The binder covers a surface of the antitoxin Xre formed by its largely hydrophobic C-terminal end, a neighbouring helix and an adjoining loop, with charged side chains around the nonpolar ones. Every structure and outcome described here is computed, and none has been measured.

Target sequence: MRAYHPTPATKTRALWREIGLPASRGTVLVDSIKMGFSVDVIDSIHLWASIPKAEILRATGIPSRSLTRRRTHDGRFTPEESERIARFVRVMDAAVDLFGGDKGKAITWMSTPIKGLGHRSPDSLLETETGALEVCDLIGRLEHGVFS

Starting binder, a 93-residue minibinder: SKELEELKKLMDAFGISKKNQRKFLKEREKLFKDLKKAKDLDEFLEVLRKFKEKVFKIFTKDISPKQAKEAIYGLMRIMQDSIYEILKPILYN

Predicted complex (target, then binder):
């Protein structure tokens, strides 16, 4: 989900490029998910966010043993795992936008329990589509309510 | 303050009259007072919606509706840290 911004929504966003993904939306992203993301994307997210890899795997619902298995086989996540990673990145990107591009504030917010989310942190809700939708709805309400 | 200087500079750049800039600043004082009274996120966002609606009516006396929306967006970005500080207890407590 994308919140309103003066920057056109169709541009390839810097976060997606920096972690090695070809697009933030559209059929190019769909094709990339179907091919499977490189497992290196976990390392890139870790470097970008300064979040431990274990926390990224927990937030995406990917067991660490699955990462080990992917590294020793073809080095690619399955399409289902790639969708979970894309979902995590999409929410993180929206959180960065909410804080005007301030990565540090967005990362802190993602790990902070929120009253409106049942005192759960946003990053604890991303294992399911329903949880990710709740986080995206909150970001959208804040972005629209403050800026639109 | 620095925030006030940035707000005035942006309103000048959009061509908002000094009279209507003063009306905006009075509405801003009321905004922060009302935001501090909000008990939950729904009330907080409703105060913001009403503020932006009032400012839109003020600004469209000087500039086009499209320019007024652009000006309001910029002003909200200038005030975002002040607004988020007031929001913190609602989101986290």
């Amino acid at each position: 989900m994308r919140a309103y911004h003066p920057t056109p929504a169709t541009k390839t966003r810097a976060l997606w490029r920096e972690i090695g993904l070809p697009a933030s939306r559209g059929t190019v992203l769909v094709d990339s998910i179907k091919m499977g993301f490189s497992v290196d994307v976990i390392d890139s997210i870790h470097l970008w966010a300064s979040i431990p890899k274990a926390e990224i795997l927990r937030a995406t619902g990917i067991p660490s043993r699955s990462l080990t298995r992917r590294r020793t086989h073809d080095g690619r996540f399955t399409p289902e795992e790639s969708e979970r990673i894309a979902r995590f990145v999409r929410v993180m990107d929206a959180a960065v936008d909410l804080f005007g591009g301030d990565k540090g504030k967005a990362i802190t917010w993602m790990s902070t329990p929120i009253k409106g989310l049942g005192h759960r942190s946003p990053d604890s809700l991303l294992e399911t589509e329903t949880g990710a939708l709740e986080v995206c709805d909150l970001i959208g309400r804040l972005e629209h309510g403050v800026f639109s | 303050s620095k925030e006030l200087e940035e707000l005035k500079k942006l309103m000048d750049a959009f061509g908002i009259s000094k009279k209507n800039q003063r009306k905006f600043l009075k509405e801003r004082e009321k905004l922060f007072k009302d935001l501090k009274k909000a008990k939950d996120l729904d009330e907080f966002l409703e105060v913001l919606r009403k503020f932006k609606e009032k400012v839109f009516k003020i600004f469209t006396k000087d500039i086009s509706p499209k320019q007024a929306k652009e000006a309001i967006y910029g002003l909200m970005r200038i005030m975002q840290d002040s607004i988020y500080e007031i929001l913190k207890p609602i989101l986290y407590n």

At the start, binder helix 3 lies against target R141, G145, V146 and S148. Helix 4 gathers several side chains around target F147 and runs past target L98, F99 and K105 to the loop bearing K115.

## Round 1: K52R

K52R is superior to the start by the score and is carried forward. The binder's lysine hydrogen-bonds to the backbone of target G145 and S148, whereas arginine bonds to G145 and V146 and rests against F147 as well as S148. Its broad guanidinium group may fit this helix end better.

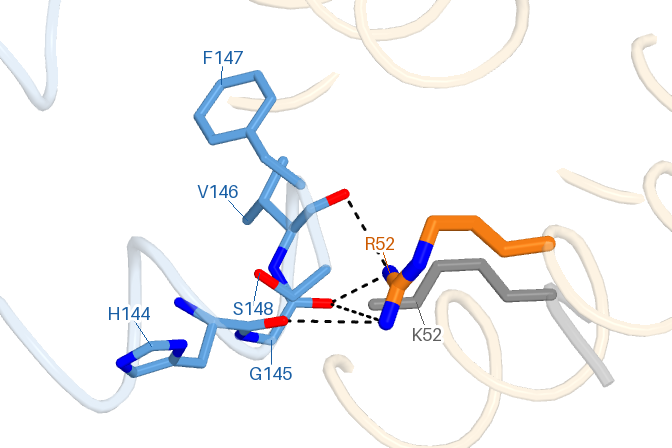
K52R beside target H144 to S148, with the old side chain gray, the new one orange and target residues blue. In every panel, a dashed line is a polar contact in that particular model; the text counts only contacts that most of the models share.

## Round 2: E6R+R52K+D81P

By the score, E6R+R52K+D81P is far inferior to the best design so far, and the binder cannot be placed reliably. Binder E6 has no steady contact to lose, but R52K undoes the previous gain. D81P removes a salt bridge to target K105 and probably distorts helix 4.

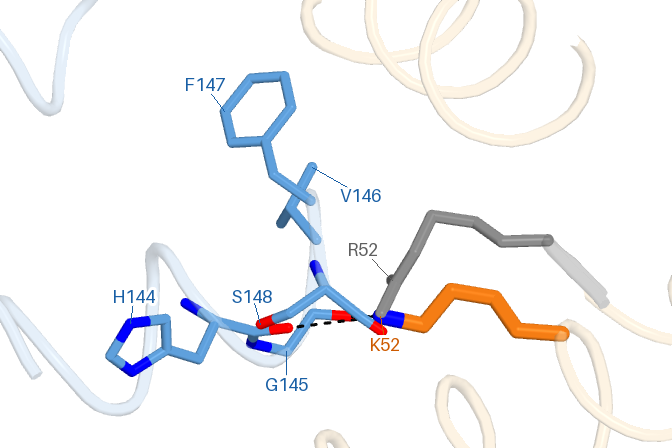
R52K with target H144 to S148.

## Round 3: R52F+I90W+N93W

R52F+I90W+N93W also proves far inferior, leaving the binding mode uncertain. Phenylalanine cannot reproduce the hydrogen bonds from binder R52 to the target backbone. The tryptophans replace residues that only graze target K115 and may be too bulky there.

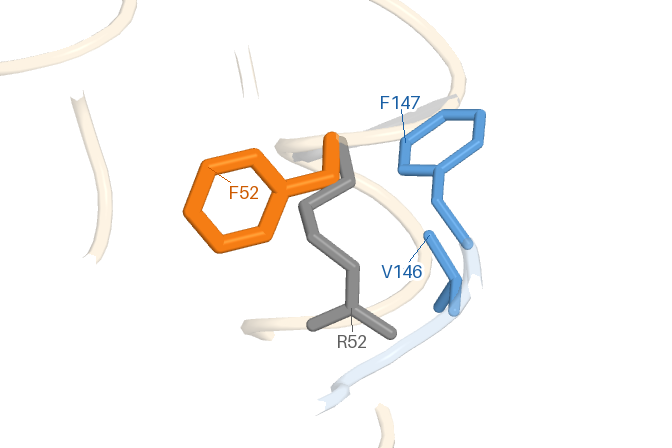
R52F with target V146 and F147.

## Round 4: L48W+Y73K

The score places L48W+Y73K far below the best design so far. Binder L48 and Y73 ordinarily lie against target V146 and F147, respectively. No dependable complex emerges, so crowding by tryptophan and the loss of an aromatic partner for F147 are only possible causes.

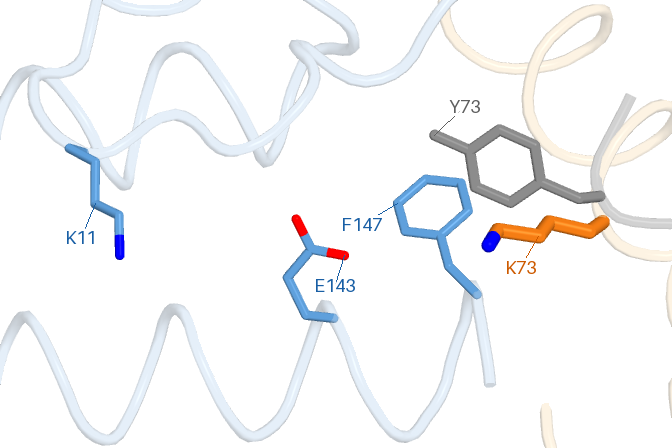
Y73K near target K11, E143 and F147.

## Round 5: R77F+D81W

With R77F+D81W, the design is far inferior and has no trustworthy placement. Binder R77 normally bonds to the backbone of target D97 and L98, pairs with E143 and touches F147, while binder D81 pairs with target K105. Aromatic replacements can form neither salt bridge, which plausibly explains the drop.

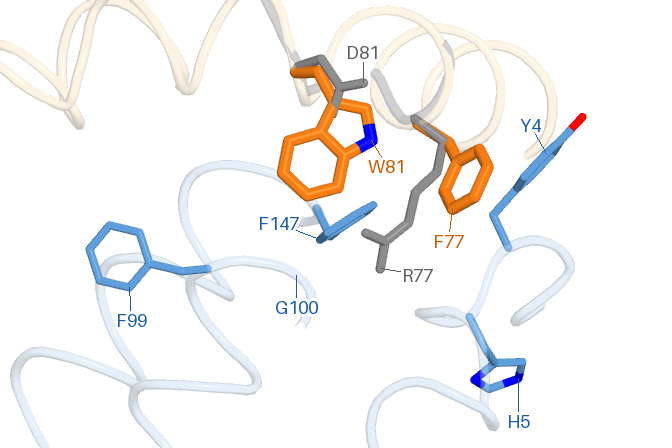
R77F+D81W among target Y4, H5, F99, G100 and F147.

## Round 6: L48N+Q80L+Y84M

L48N+Q80L+Y84M is inferior by the score. Binder N48 gives up leucine's contact with target V146, and binder L80 touches target F99 and F147 without glutamine's hydrogen bond to the F99 backbone. Methionine keeps only F99 of the tyrosine's target partners, losing L98 and F147, and binder Y92 leaves target W109. Thinner packing may be responsible, though no single change is isolated.

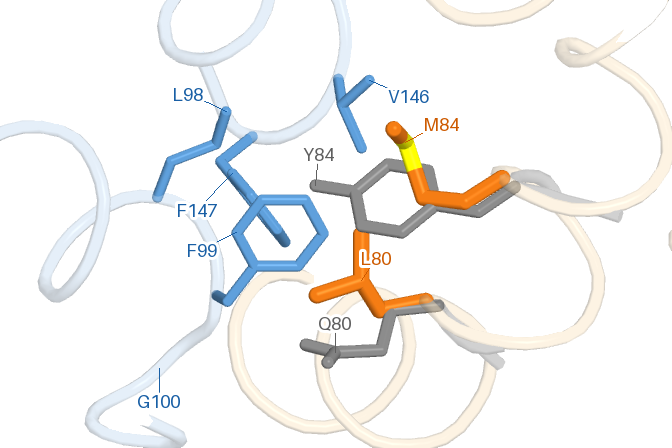
Q80L+Y84M with target L98, F99, G100, V146 and F147.

## Round 7: L45Y+L48R+Q80W

L45Y+L48R+Q80W comes out far inferior, and the binder shifts on the target. Binder position 45 moves from target G145 to R141, and position 48 trades packing on target V146 for backbone bonds to L142 and E143. The tryptophan meets target L98, F99 and H144 instead of F147.

Despite new contacts near the target's N-terminus, the salt bridge from binder D42 to target R141 disappears, as does the bond from binder R52 to target G145. The larger side chains seem not to fit the original arrangement together.

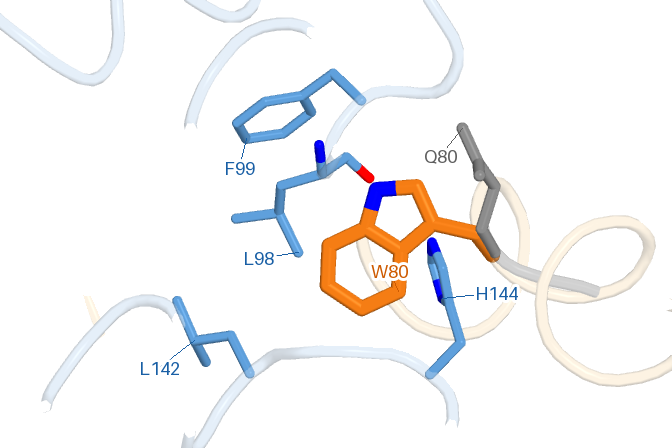
Q80W with target L98, F99, L142 and H144.

## Round 8: R77L+I90A

R77L+I90A gives a far inferior score and an unresolved interface. Binder I90 only brushes target K115, so the likelier cause is the loss of the arginine's polar links to target D97, L98 and E143, which leucine cannot supply.

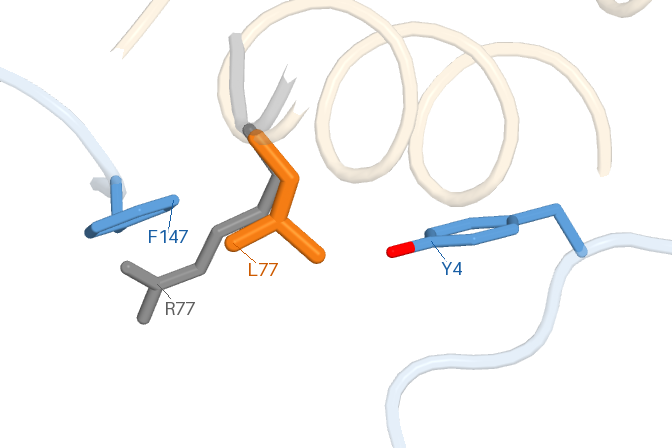
R77L near target Y4 and F147.

## Round 9: Y73W+L91D

Against the best design so far, Y73W+L91D is far inferior, with no reliable docking. Tryptophan may fit poorly where binder Y73 meets target F147. Binder L91 bonds to target K115 backbone to backbone, which aspartate could also do, so any harm there may come from exchanging a nonpolar side chain for a charge.

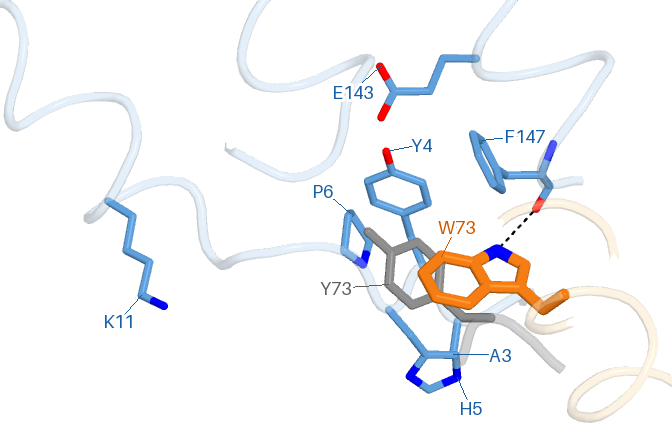
Y73W with target A3 to P6, K11, E143 and F147.

## Round 10: R52N+R77Y+Y84F

R52N+R77Y+Y84F is likewise far inferior by the score, and its position on the target is uncertain. Two binder arginines that grip the target backbone vanish together, along with the hydroxyl through which binder Y84 can bond to target L98. The cost cannot be divided among the three.

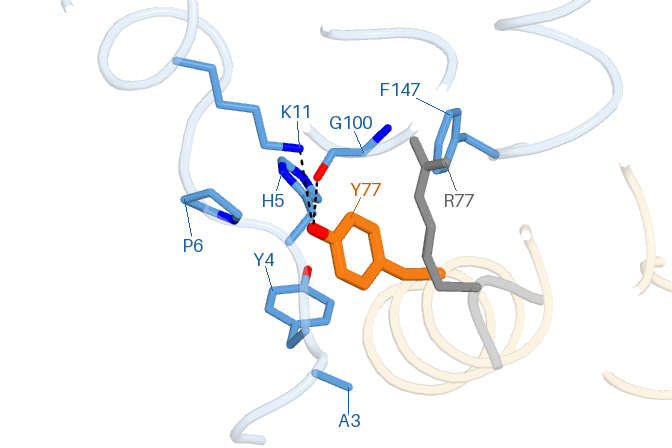
R77Y with target A3 to P6, K11, G100 and F147.

## Round 11: L41E+I90R+N93D

The score rates L41E+I90R+N93D far inferior. Charges replace binder L41, which leans on target R141, and two residues that skim the target's K115 loop. Lost nonpolar packing may matter, but there is no credible complex to show why the fall is so large.

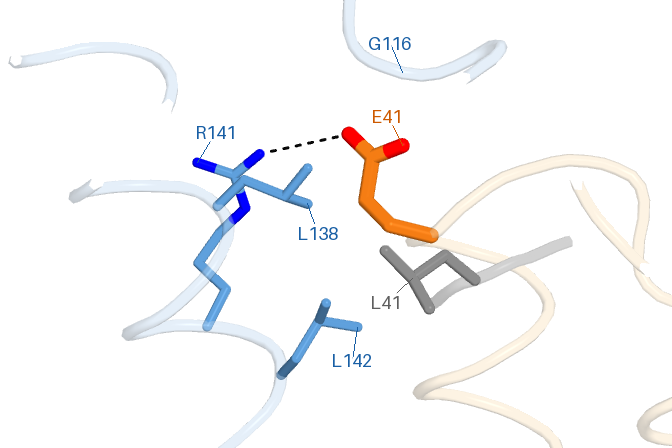
L41E with target G116, L138, R141 and L142.

## Round 12: E27L+L45F+Y84F

E27L+L45F+Y84F is superior by the score, and all three changes join K52R. Binder F45 extends leucine's contact with target G145 to R141 and L142. Binder F84 loses the hydrogen bond to target L98 but still lies against L98, F99 and F147, and adds V146. Binder position 27 has no steady contact either way, and R52 slips off target F147. Broader hydrophobic contact is a plausible reason for the joint gain.

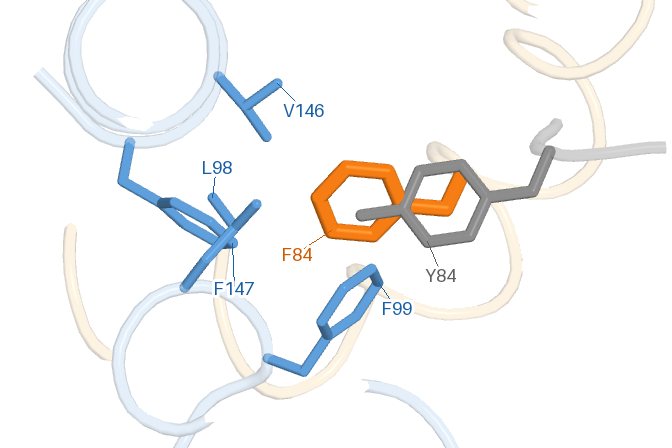
Y84F with target L98, F99, V146 and F147.

## Round 13: D40T+G74N

D40T+G74N is slightly superior and becomes the best design so far. Neither binder position, one in a loop and one in helix 4, steadily touches the target before or after, so the contacts do not explain the small gain.

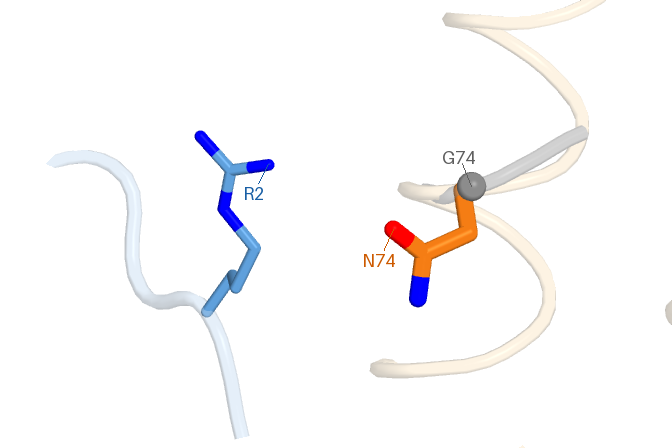
G74N with target R2.

## Round 14: F45L

Reversing one earlier change, F45L leaves the score about level, and the binder keeps F45. Leucine touches only target G145, giving up R141 and L142, while binder L41 picks up L142 and binder E70 and Y73 reach the target's N-terminal segment. The ring thus appears dispensable, suggesting that the gain in round 12 owes more to Y84F or E27L.

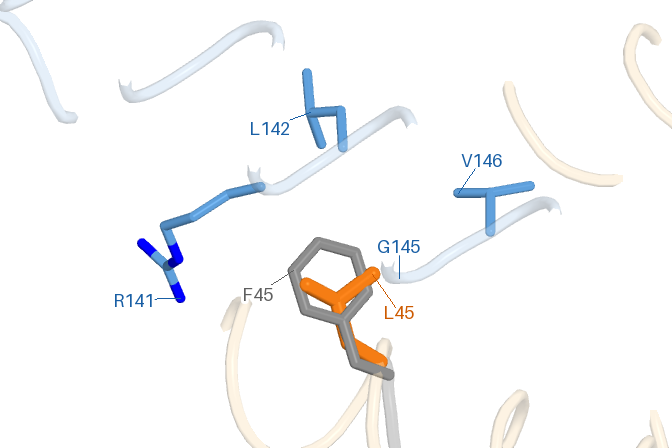
F45L with target R141, L142, G145 and V146.

## Round 15: L48N+Q80A

L48N+Q80A is roughly equal by the score and is not retained. Binder N48 only grazes target V146 and G145, and binder A80 still touches target F147 but loses the backbone bond to F99. New contacts from binder L10, A13 and F14 to the target's N-terminal segment may compensate. This tolerance points to Q80L or Y84M as the likelier liability in round 6.

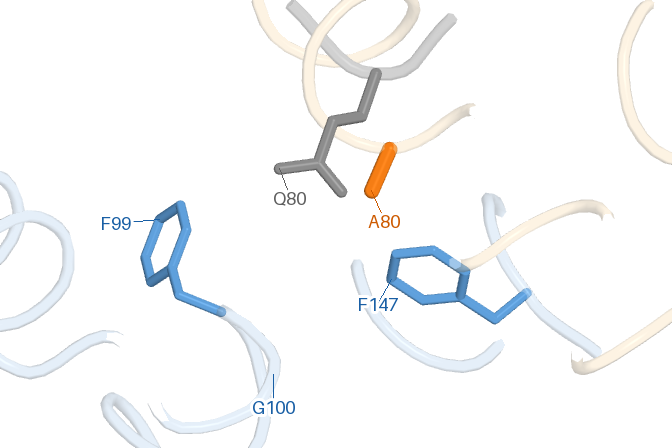
Q80A with target F99, G100 and F147.

## The resulting interface

The best design overall carries E27L+D40T+L45F+K52R+G74N+Y84F. It is far superior to the start by the score, and its interface is predicted with confidence.

Final sequence: SKELEELKKLMDAFGISKKNQRKFLKLREKLFKDLKKAKTLDEFFEVLRKFREKVFKIFTKDISPKQAKEAIYNLMRIMQDSIFEILKPILYN

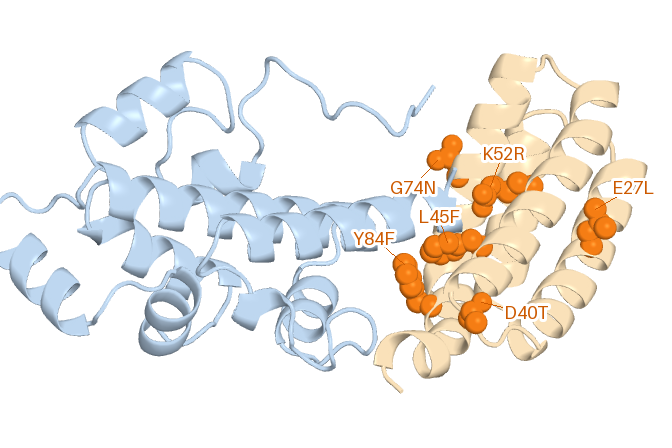
The final complex, with the target pale blue, the binder pale orange and side chains that differ from the start as orange spheres.

The predictions favor a binder that covers target L98, F99 and F147 with nonpolar surface, using Y73, M76 and an aromatic ring at position 84. Around this patch they favor arginine at binder position 52, bonding to the backbone of target G145 and V146, and at 77, reaching target D97, L98 and E143. Binder D42 and D81 supply acidic partners for target R141 and K105, while binder L91 and Y92 hold the target loop.

Binder position 45 accepts leucine or phenylalanine, and 48 and 80 tolerate the smaller pair asparagine and alanine. Although the evidence comes from combined changes, the predictions disfavor replacing either arginine, adding bulk at 48 and 80, putting proline in helix 4, and introducing charges at hydrophobic contact positions.